# Heavy and light chain changes in an Fv against a MaoC family dehydratase

An arginine, met by both chains of an antibody Fv, stood out among the many acidic side chains of this site on a MaoC family dehydratase from Halobacteria. All structures and binding effects here were predicted by a model, and experiments might show otherwise.

Target sequence: MPRRHTLSRMVDYFEDIEVGVRRELGSYRMSDDEIKEFAEQYDPLPIHTDAELASRSRHEGVIASGFHTFAATNRIVTENFKSNLAVIAGLGIDDLRWYNPVRPEDTLTAEMEVLEKRTSESDPNRGIFRLDVTASNQDGDDVISFVDTGMVEVRETP

Starting Fv: VH: EVQLVQSGAEVKKPGESLKISCKGSGYKSPFKRMGWVRQMPGKGLEWMGDINLRTSFITYSEKFKVQVTISADKSISTAYLQWSSLKASDTAMYYCARNGPPSGKSIGNVIQYWGQGTLVTVSS VL: DIVMTQTPLSLSVTPGQPASISCRSSQSLLENKDNTQLHWYLQKPGQSPQLLIYKVSNRASGVPDRFSGSGSGTDFTLKISRVEAEDVGVYYCSQSLNGRYTFGQGTKVEIK

The predicted pose of the binder on its target:
Amino acid sequence: MPRRHTLSRMVDYFEDIEVGVRRELGSYRMSDDEIKEFAEQYDPLPIHTDAELASRSRHEGVIASGFHTFAATNRIVTENFKSNLAVIAGLGIDDLRWYNPVRPEDTLTAEMEVLEKRTSESDPNRGIFRLDVTASNQDGDDVISFVDTGMVEVRETP
Amino acid sequence: EVQLVQSGAEVKKPGESLKISCKGSGYKSPFKRMGWVRQMPGKGLEWMGDINLRTSFITYSEKFKVQVTISADKSISTAYLQWSSLKASDTAMYYCARNGPPSGKSIGNVIQYWGQGTLVTVSS
Amino acid sequence: DIVMTQTPLSLSVTPGQPASISCRSSQSLLENKDNTQLHWYLQKPGQSPQLLIYKVSNRASGVPDRFSGSGSGTDFTLKISRVEAEDVGVYYCSQSLNGRYTFGQGTKVEIK
Repeated sequence: MPRRHTLSRMVDYFEDIEVGVRRELGSYRMSDDEIKEFAEQYDPLPIHTDAELASRSRHEGVIASGFHTFAATNRIVTENFKSNLAVIAGLGIDDLRWYNPVRPEDTLTAEMEVLEKRTSESDPNRGIFRLDVTASNQDGDDVISFVDTGMVEVRETP
Repeated sequence: EVQLVQSGAEVKKPGESLKISCKGSGYKSPFKRMGWVRQMPGKGLEWMGDINLRTSFITYSEKFKVQVTISADKSISTAYLQWSSLKASDTAMYYCARNGPPSGKSIGNVIQYWGQGTLVTVSS
Repeated sequence: DIVMTQTPLSLSVTPGQPASISCRSSQSLLENKDNTQLHWYLQKPGQSPQLLIYKVSNRASGVPDRFSGSGSGTDFTLKISRVEAEDVGVYYCSQSLNGRYTFGQGTKVEIK
């Protein structure tokens, strides 16, 4: 094999990941229409979909589904970190917690820290990385945290 | 309001151990890092390292990683800085420092909150 | 480690006059996309440091608008448009790239 097949563009590999690196990532605005549209499809509770009923809830208005908040946060991580890696697959999400509601027109900003990396014992051509991810709103209130475990290609077959 | 309260001044002899503390309160976010900054007499600021209170992940400055131990007790929102054997050159002011959420555009790496300082004097 | 170099190290200013402090980093402080990790702190006599400017040009809460920051790449400037007596102290630039911190040597600002 003269060369390992890569994704559609030049990317980083297992060797380029540095344990302990911290980054403030980009932001994502959670529009009202988007919140209702996601919830109607995937989490159709009235507090996520119905402004009239949600206004009488303890939240006093529509809030985003927690699953939508997770997906939007993952989008920020993907656009600003994982899309630059030769990612093979996601392996799991650990310790997913929601802290504060996300409201229409909130802006989420994510940060990450590389907790660990290791080569796969069963396949030395694969690396495993773990990221600590948090996101907060425009007021600095944390909304979500989780640990993202992924698999990445090793640049060169040992 | 966010407050970082450090343990009191210490006078020690070379070779003694020491553990100083910083207790935080008033946060909206339990996840921010608590760290330590040294200021030797008449000198500038030196970051020593920090600990993530949620994950317990510790980052050290290369200069300090074999000289001190950083730890925390999350149940009481307290970070610690510890020497196993003090030297006279450890005489300094030690500030507790914590990232805060700056309003608006940024979270994470900005040190916003500082403790009052703990003066450590090491002399024979 | 990223070296932060401040000039001047000492500055004596007539009240009401402008002051300018330069900070140079040994490498670019641009983290991800547009996020430049350069900050300024003021340590007033006998006090802990306090955040003055974060991410090049953003004033921390309660900081008067006579303080402004600018710069890019490796060269940054803090300006005080009209120095007041309360502005005396030591000014530090700092970088936080990848969550690791270094500080400049400090610039002592005094009123003459």

Numbering ran sequentially along each chain. At the start, target R22 formed a salt bridge with heavy D50, while target E24 paired with light K55 and made hydrogen bonds to both chains. Basic heavy chain residues met target E111, E113 and D132. Each variant was built on the best design so far, called the reference, and compared with it.

## Heavy V110D and light N32T

Heavy V110 in CDR-H3 had grazed target E24, and light N32 in CDR-L1 had brushed target E24, L25 and N80. The pair of changes was a predicted regression from the reference and was dropped.

The threonine stayed as peripheral as before and the aspartate found no steady partner, while light N35 and Q37 lost their hydrogen bonds to target E24. An added acid near that glutamate may have been unfavorable, but neither change was tried alone.

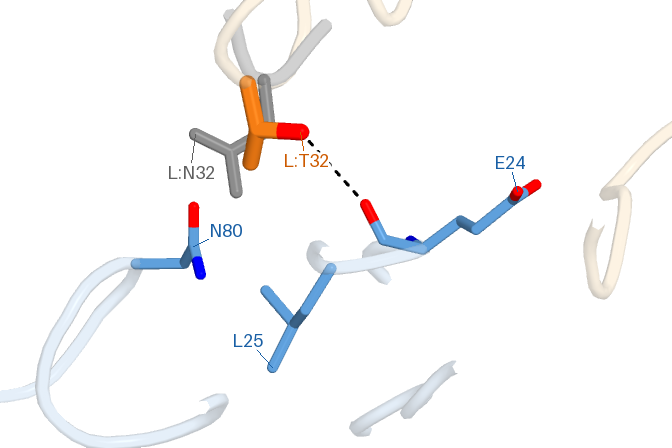
Light N32T beside target E24, L25 and N80, with the old side chain gray, the new one orange and target residues blue. Throughout, dashed lines are the polar contacts of just the one model drawn; the text goes by what most predictions agree on, which may be fewer bonds.

## Heavy N52H

Heavy N52 in CDR-H2 had made only glancing contact with target E113 and D132. As modeled, histidine appeared to impair binding severely, so asparagine stayed.

The variant could not be placed reliably on the target, which left no contacts to explain the result.

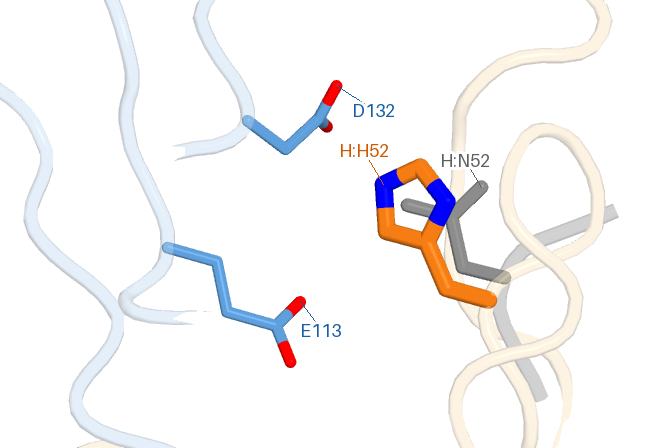
Heavy N52H with target E113 and D132.

## Heavy N52D and F57M

Both changes fell in CDR-H2, where heavy N52 had bordered target E113 and D132 and heavy F57 had covered target V19, G20, E113 and L115. The predicted hold on the target was looser, and the reference stood.

The aspartate put a negative charge beside both target acids, and methionine reached only target E113. Heavy G108 and light Q37 also lost hydrogen bonds to target E24. Repulsion and reduced packing could each have contributed.

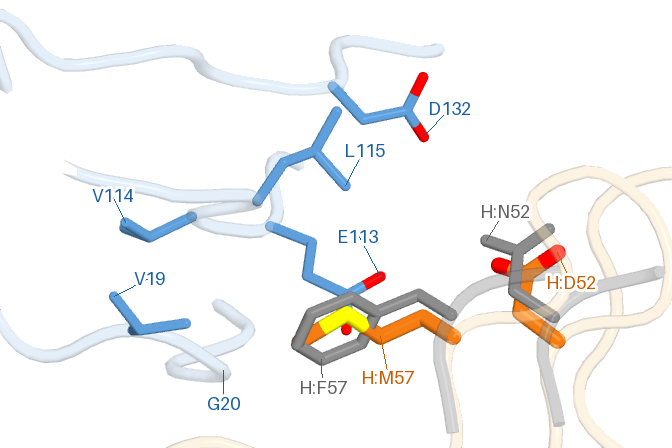
Heavy N52D and F57M with target V19, G20, E113, L115 and D132.

## Heavy R33W and G108N, light N32Y

Heavy R33 in CDR-H1 had bridged target E111 and E113 while lying against the like-charged target R22. The backbone of heavy G108 in CDR-H3 had bonded to target E24, and light N32 had skirted the site. Per the model, these changes probably impaired recognition greatly, and none was kept.

Tryptophan lay against target R22 and E111, asparagine reached target E111, and tyrosine met target R23 and N80. The heavy R33 salt bridges disappeared, as did the bond from light N35 to target E24. The added bulk may have fitted poorly, though no single change could be blamed.

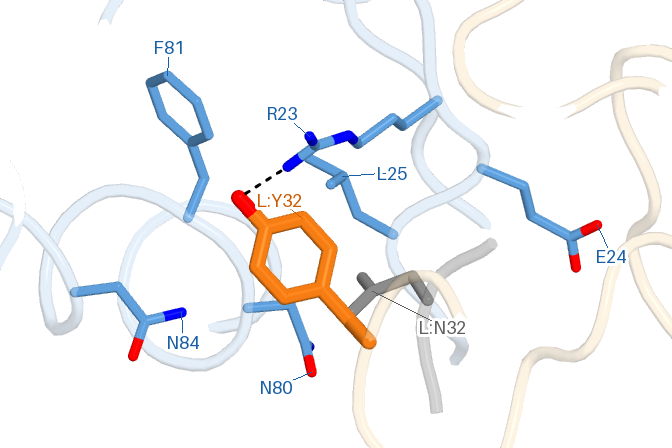
Light N32Y with target R23, E24, L25 and N80.

## Heavy I107L

Heavy I107 in CDR-H3 had rested on target T109. With leucine, predicted binding moved neither clearly up nor down, and isoleucine remained.

Leucine only skimmed target E24, and light N35 lost its bond to that residue. Neither this bond nor the isoleucine's packing seemed essential.

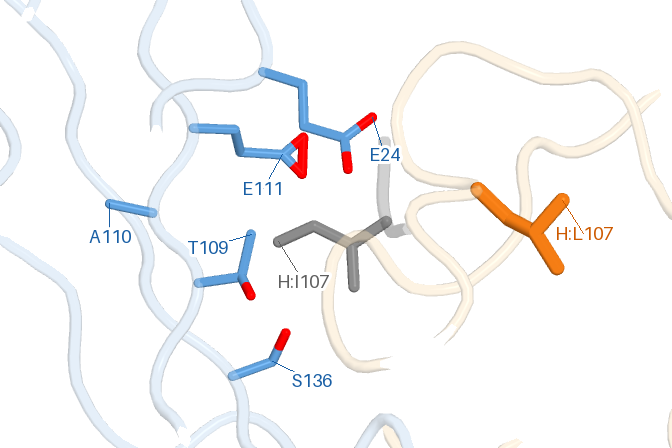
Heavy I107L with target E24, T109, E111 and S136.

## Heavy T55N and F57S, light G99N

Heavy T55 in CDR-H2 had leaned on target D132, heavy F57 had covered the patch around target V19 and L115, and the backbone of light G99 in CDR-L3 had bonded to target R22. The variant was computed to be a step back from the reference and was discarded.

Heavy S57 hydrogen-bonded to target E113 and light N99 to target G20 and R22, while heavy N55 hardly reached the surface. The new polar contacts probably did not repay the lost packing.

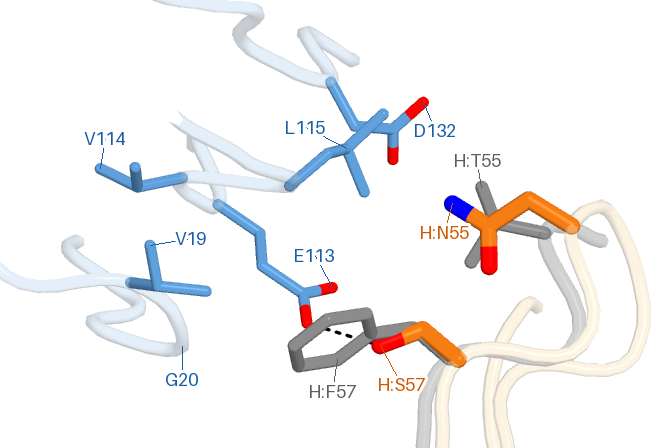
Heavy T55N and F57S with target V19, G20, E113, L115 and D132.

## Heavy G104S and I107T, light Q37N

Heavy G104 in CDR-H3 had lacked a steady partner, heavy I107 had contacted target T109, and light Q37 in CDR-L1 had hydrogen-bonded to target E24. In the model, the changes appeared to leave binding about the same, and they were not retained.

The serine's backbone bonded to target T109, but the threonine left that residue, and target E24 lost its bonds from light positions 35 and 37. Gains and losses may have canceled.

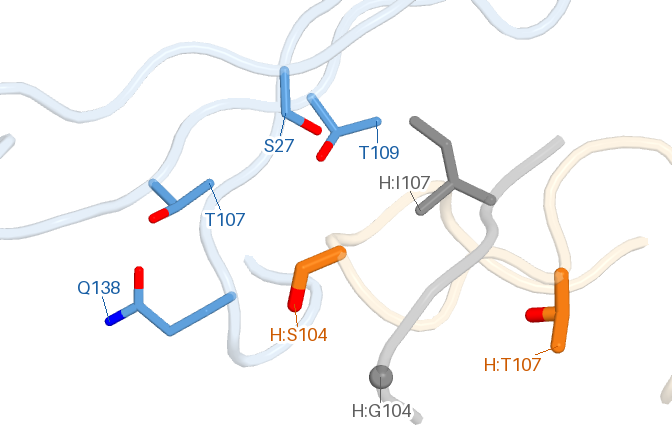
Heavy G104S and I107T with target S27, T107, T109 and Q138, the earlier binder superposed on the new pose.

## Heavy R33Y and N109L

Heavy R33 had paired with target E111 and E113 close to target R22, and heavy N109 in CDR-H3 had just reached target R22 and E24. The predicted hold was tighter, and this variant became the reference.

Tyrosine lay against target R22 and hydrogen-bonded to target E113, while leucine settled against target R22 and R23. Heavy G108 lost its bond to target E24. Removing a like charge and enclosing the target arginine with neutral side chains plausibly helped, although the two changes were not separated.

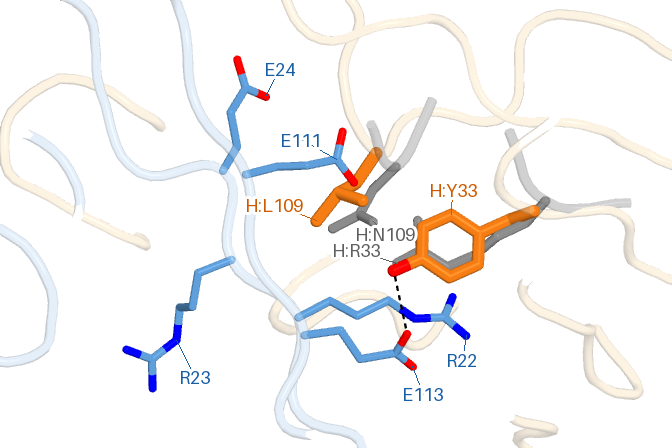
Heavy R33Y and N109L with target R22, R23, E24, E111 and E113.

## Heavy T55R

In the new reference, heavy T55 had sat against target L115 and D132. According to the model, arginine probably enhanced recognition, and it was carried forward.

It kept that packing, extended to target V147 and formed salt bridges with target D95 and D132. Neighboring heavy R54 gained bonds to target Y99, T134 and D142. Arginine likely suited this spot because its long stem could cover hydrophobic residues while its charged tip reached the acids.

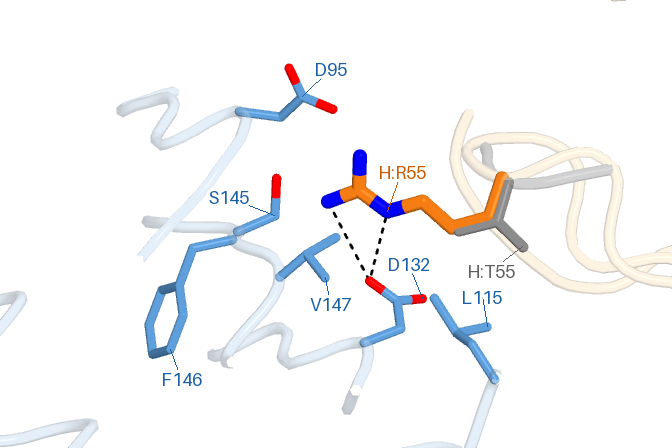
Heavy T55R with target D95, L115, D132 and V147.

## Light G99E

Light G99 had by now only faint contact with target R22. With glutamate, predicted binding went down, so glycine stayed.

The glutamate lay along target G20 and V21 and formed a salt bridge with target R22, but it also approached target E113. Light N98 and heavy R54 lost some contacts. Repulsion and these disturbances apparently outweighed the new bridge.

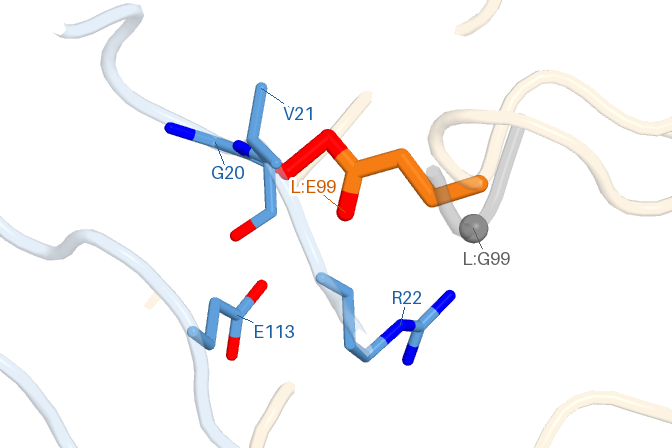
Light G99E with target G20, V21, R22 and E113.

## Heavy R54K and I107T, light N98M

Heavy R54 had bonded to target Y99, T134 and D142, and heavy I107 had grazed target E24. Light N98 in CDR-L3 had engaged target V21, R22 and R23. The prediction showed no real change from the reference, which stood.

Lysine kept only the packing against target S145, and threonine had no stable contact. Methionine lost the bond to target R23 but preserved the contact with target V21 and the backbone bond to target R22. The contacts did not explain why so much polar bonding could go at so little cost.

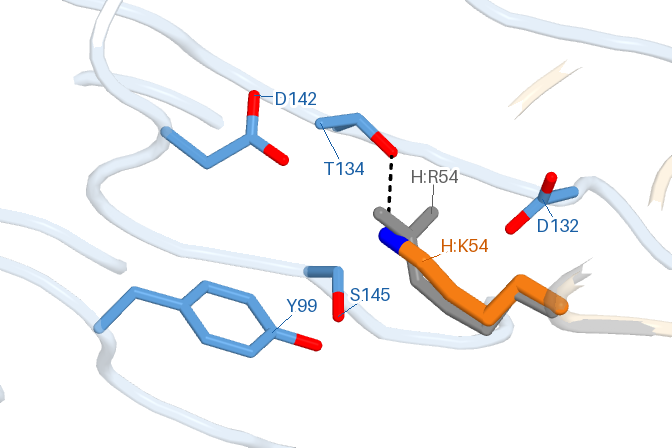
Heavy R54K with target Y99, T134, D142 and S145.

## Heavy G104S and S106G, light Q37Y

All three positions had been marginal in the reference: heavy G104 near target Q138 and D139, heavy S106 near target T109 and S136, and light Q37 near target E24. Modeled together, the changes appeared to enhance binding, and all entered the reference.

Tyrosine hydrogen-bonded to target E24, the new serine's backbone bonded to target T109, and the new glycine brushed target E24. Heavy S29, K32 and P102 gained contacts, while heavy R54 and light E31 lost some. The tyrosine's reach and a resettled CDR-H3 may have worked together, since heavy G104S had brought no net gain in an earlier combination.

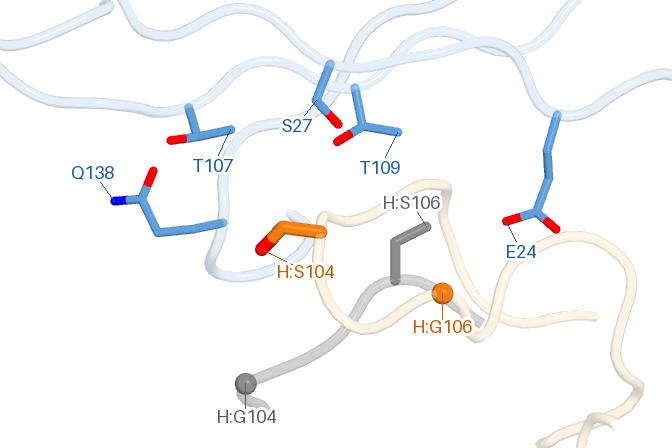
Heavy G104S and S106G with target E24, T107, T109 and Q138, the earlier binder superposed on the new pose.

## Heavy N52K and F57L

Heavy N52 had come to hydrogen-bond with target E113 and D132, and heavy F57 still covered the patch around target V19 and L115. The computed hold loosened, and neither change was kept.

Lysine formed a salt bridge with target D132, but heavy K32 exchanged that partner for target D142, and CDR-H1 lost its packing against target Y99. Leucine only skimmed target E113 and L115. Losing the ring probably hurt, and the lysines may have competed for one acid.

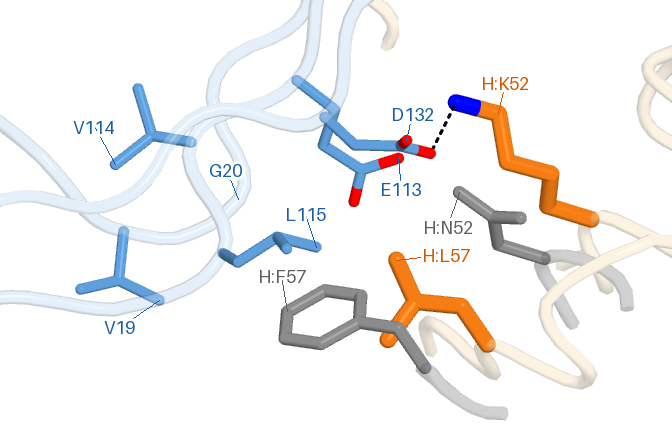
Heavy N52K and F57L with target V19, G20, E113, L115 and D132.

## Heavy G108H

Heavy G108 had regained its backbone bond to target E24. By the model's estimate, histidine probably impaired recognition, so glycine remained.

The ring lay against target E24 and bonded to target E111, but heavy K28 and S29 lost contacts with target Y99, D141 and D142. A side chain here may have shifted the binder, which would also fit the variant containing heavy G108N.

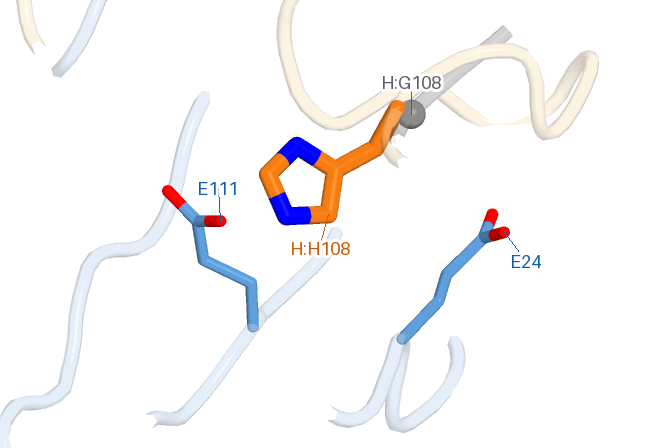
Heavy G108H with target E24 and E111.

## Heavy R55N and L109I, light Y37N

Heavy R55 had bridged target D95 and D132, heavy L109 had lain along target R22 to E24, and light Y37 had bonded to target E24. Predicted binding fell steeply, and the reference stood.

Heavy N55 offered only a hydrogen bond to target D132, isoleucine kept target R22 and R23 but not E24, and light N37 made no lasting contact. Given the gain from heavy T55R alone, removing that arginine probably explained part of the fall.

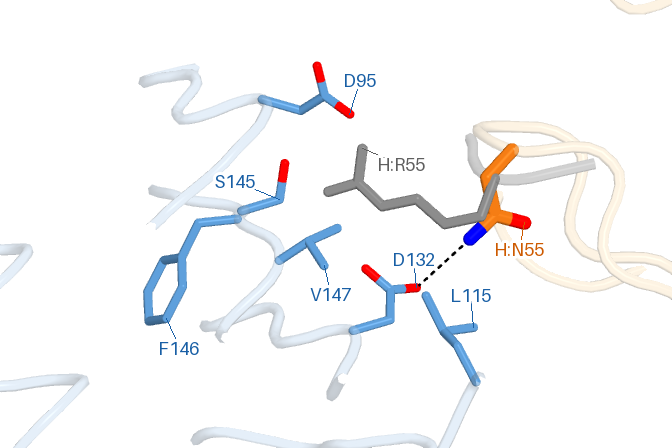
Heavy R55N with target D95, L115, D132 and V147.

## Heavy S104T

Heavy S104 had made a backbone hydrogen bond to target T109. Threonine was predicted to be about level with the reference, and serine stayed.

The bond survived, and the larger side chain met target T107. That extra contact seemed to add little.

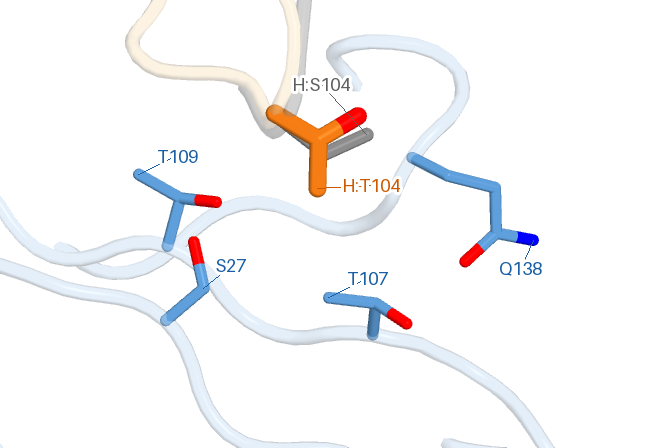
Heavy S104T with target S27, T107, T109 and Q138.

## Heavy R33Y, T55R, G104S, S106G and N109L with light Q37Y

The best design overall carried these changes. It was predicted to bind far better than the starting Fv, and its interface was modeled with confidence.

Final Fv: VH: EVQLVQSGAEVKKPGESLKISCKGSGYKSPFKYMGWVRQMPGKGLEWMGDINLRRSFITYSEKFKVQVTISADKSISTAYLQWSSLKASDTAMYYCARNGPPSSKGIGLVIQYWGQGTLVTVSS VL: DIVMTQTPLSLSVTPGQPASISCRSSQSLLENKDNTYLHWYLQKPGQSPQLLIYKVSNRASGVPDRFSGSGSGTDFTLKISRVEAEDVGVYYCSQSLNGRYTFGQGTKVEIK

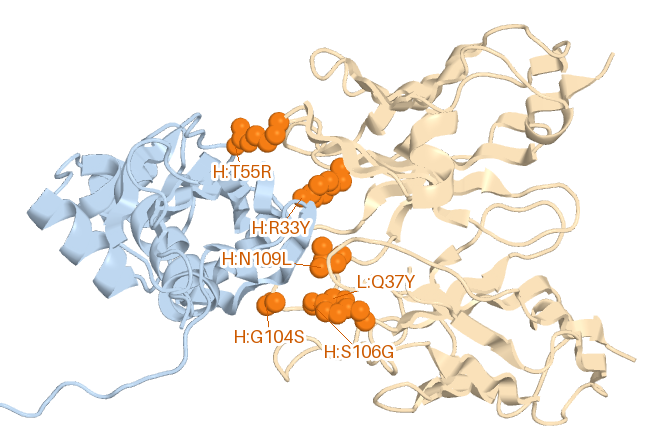
The whole final complex, with the target pale blue, the binder pale orange and side chains that differ from the start as orange spheres.

## What the predictions favored

The clearest preference was for arginine at heavy 55, reaching target D95 and D132 across target L115 and V147. Around target R22, the predictions favored tyrosine at heavy 33 together with leucine at heavy 109, alongside the unchanged salt bridge from heavy D50. Target E24 was best served by light K55 and a tyrosine at light 37, although the tyrosine was tried only with heavy S104 and G106.

The predictions also favored keeping the aromatic ring at heavy 57, a small neutral amide at heavy 52, and glycine at heavy 108 and light 99. Every variant that replaced one of these fared worse, though heavy F57 was never changed alone. Heavy 54, 104 and 107 and light 98 seemed more tolerant.

The changes to avoid were new acids near target E113 or D132, added bulk at those glycines, and short polar side chains in place of heavy R55 or F57. A new hydrogen bond or salt bridge often failed to improve predicted binding when contacts were lost elsewhere.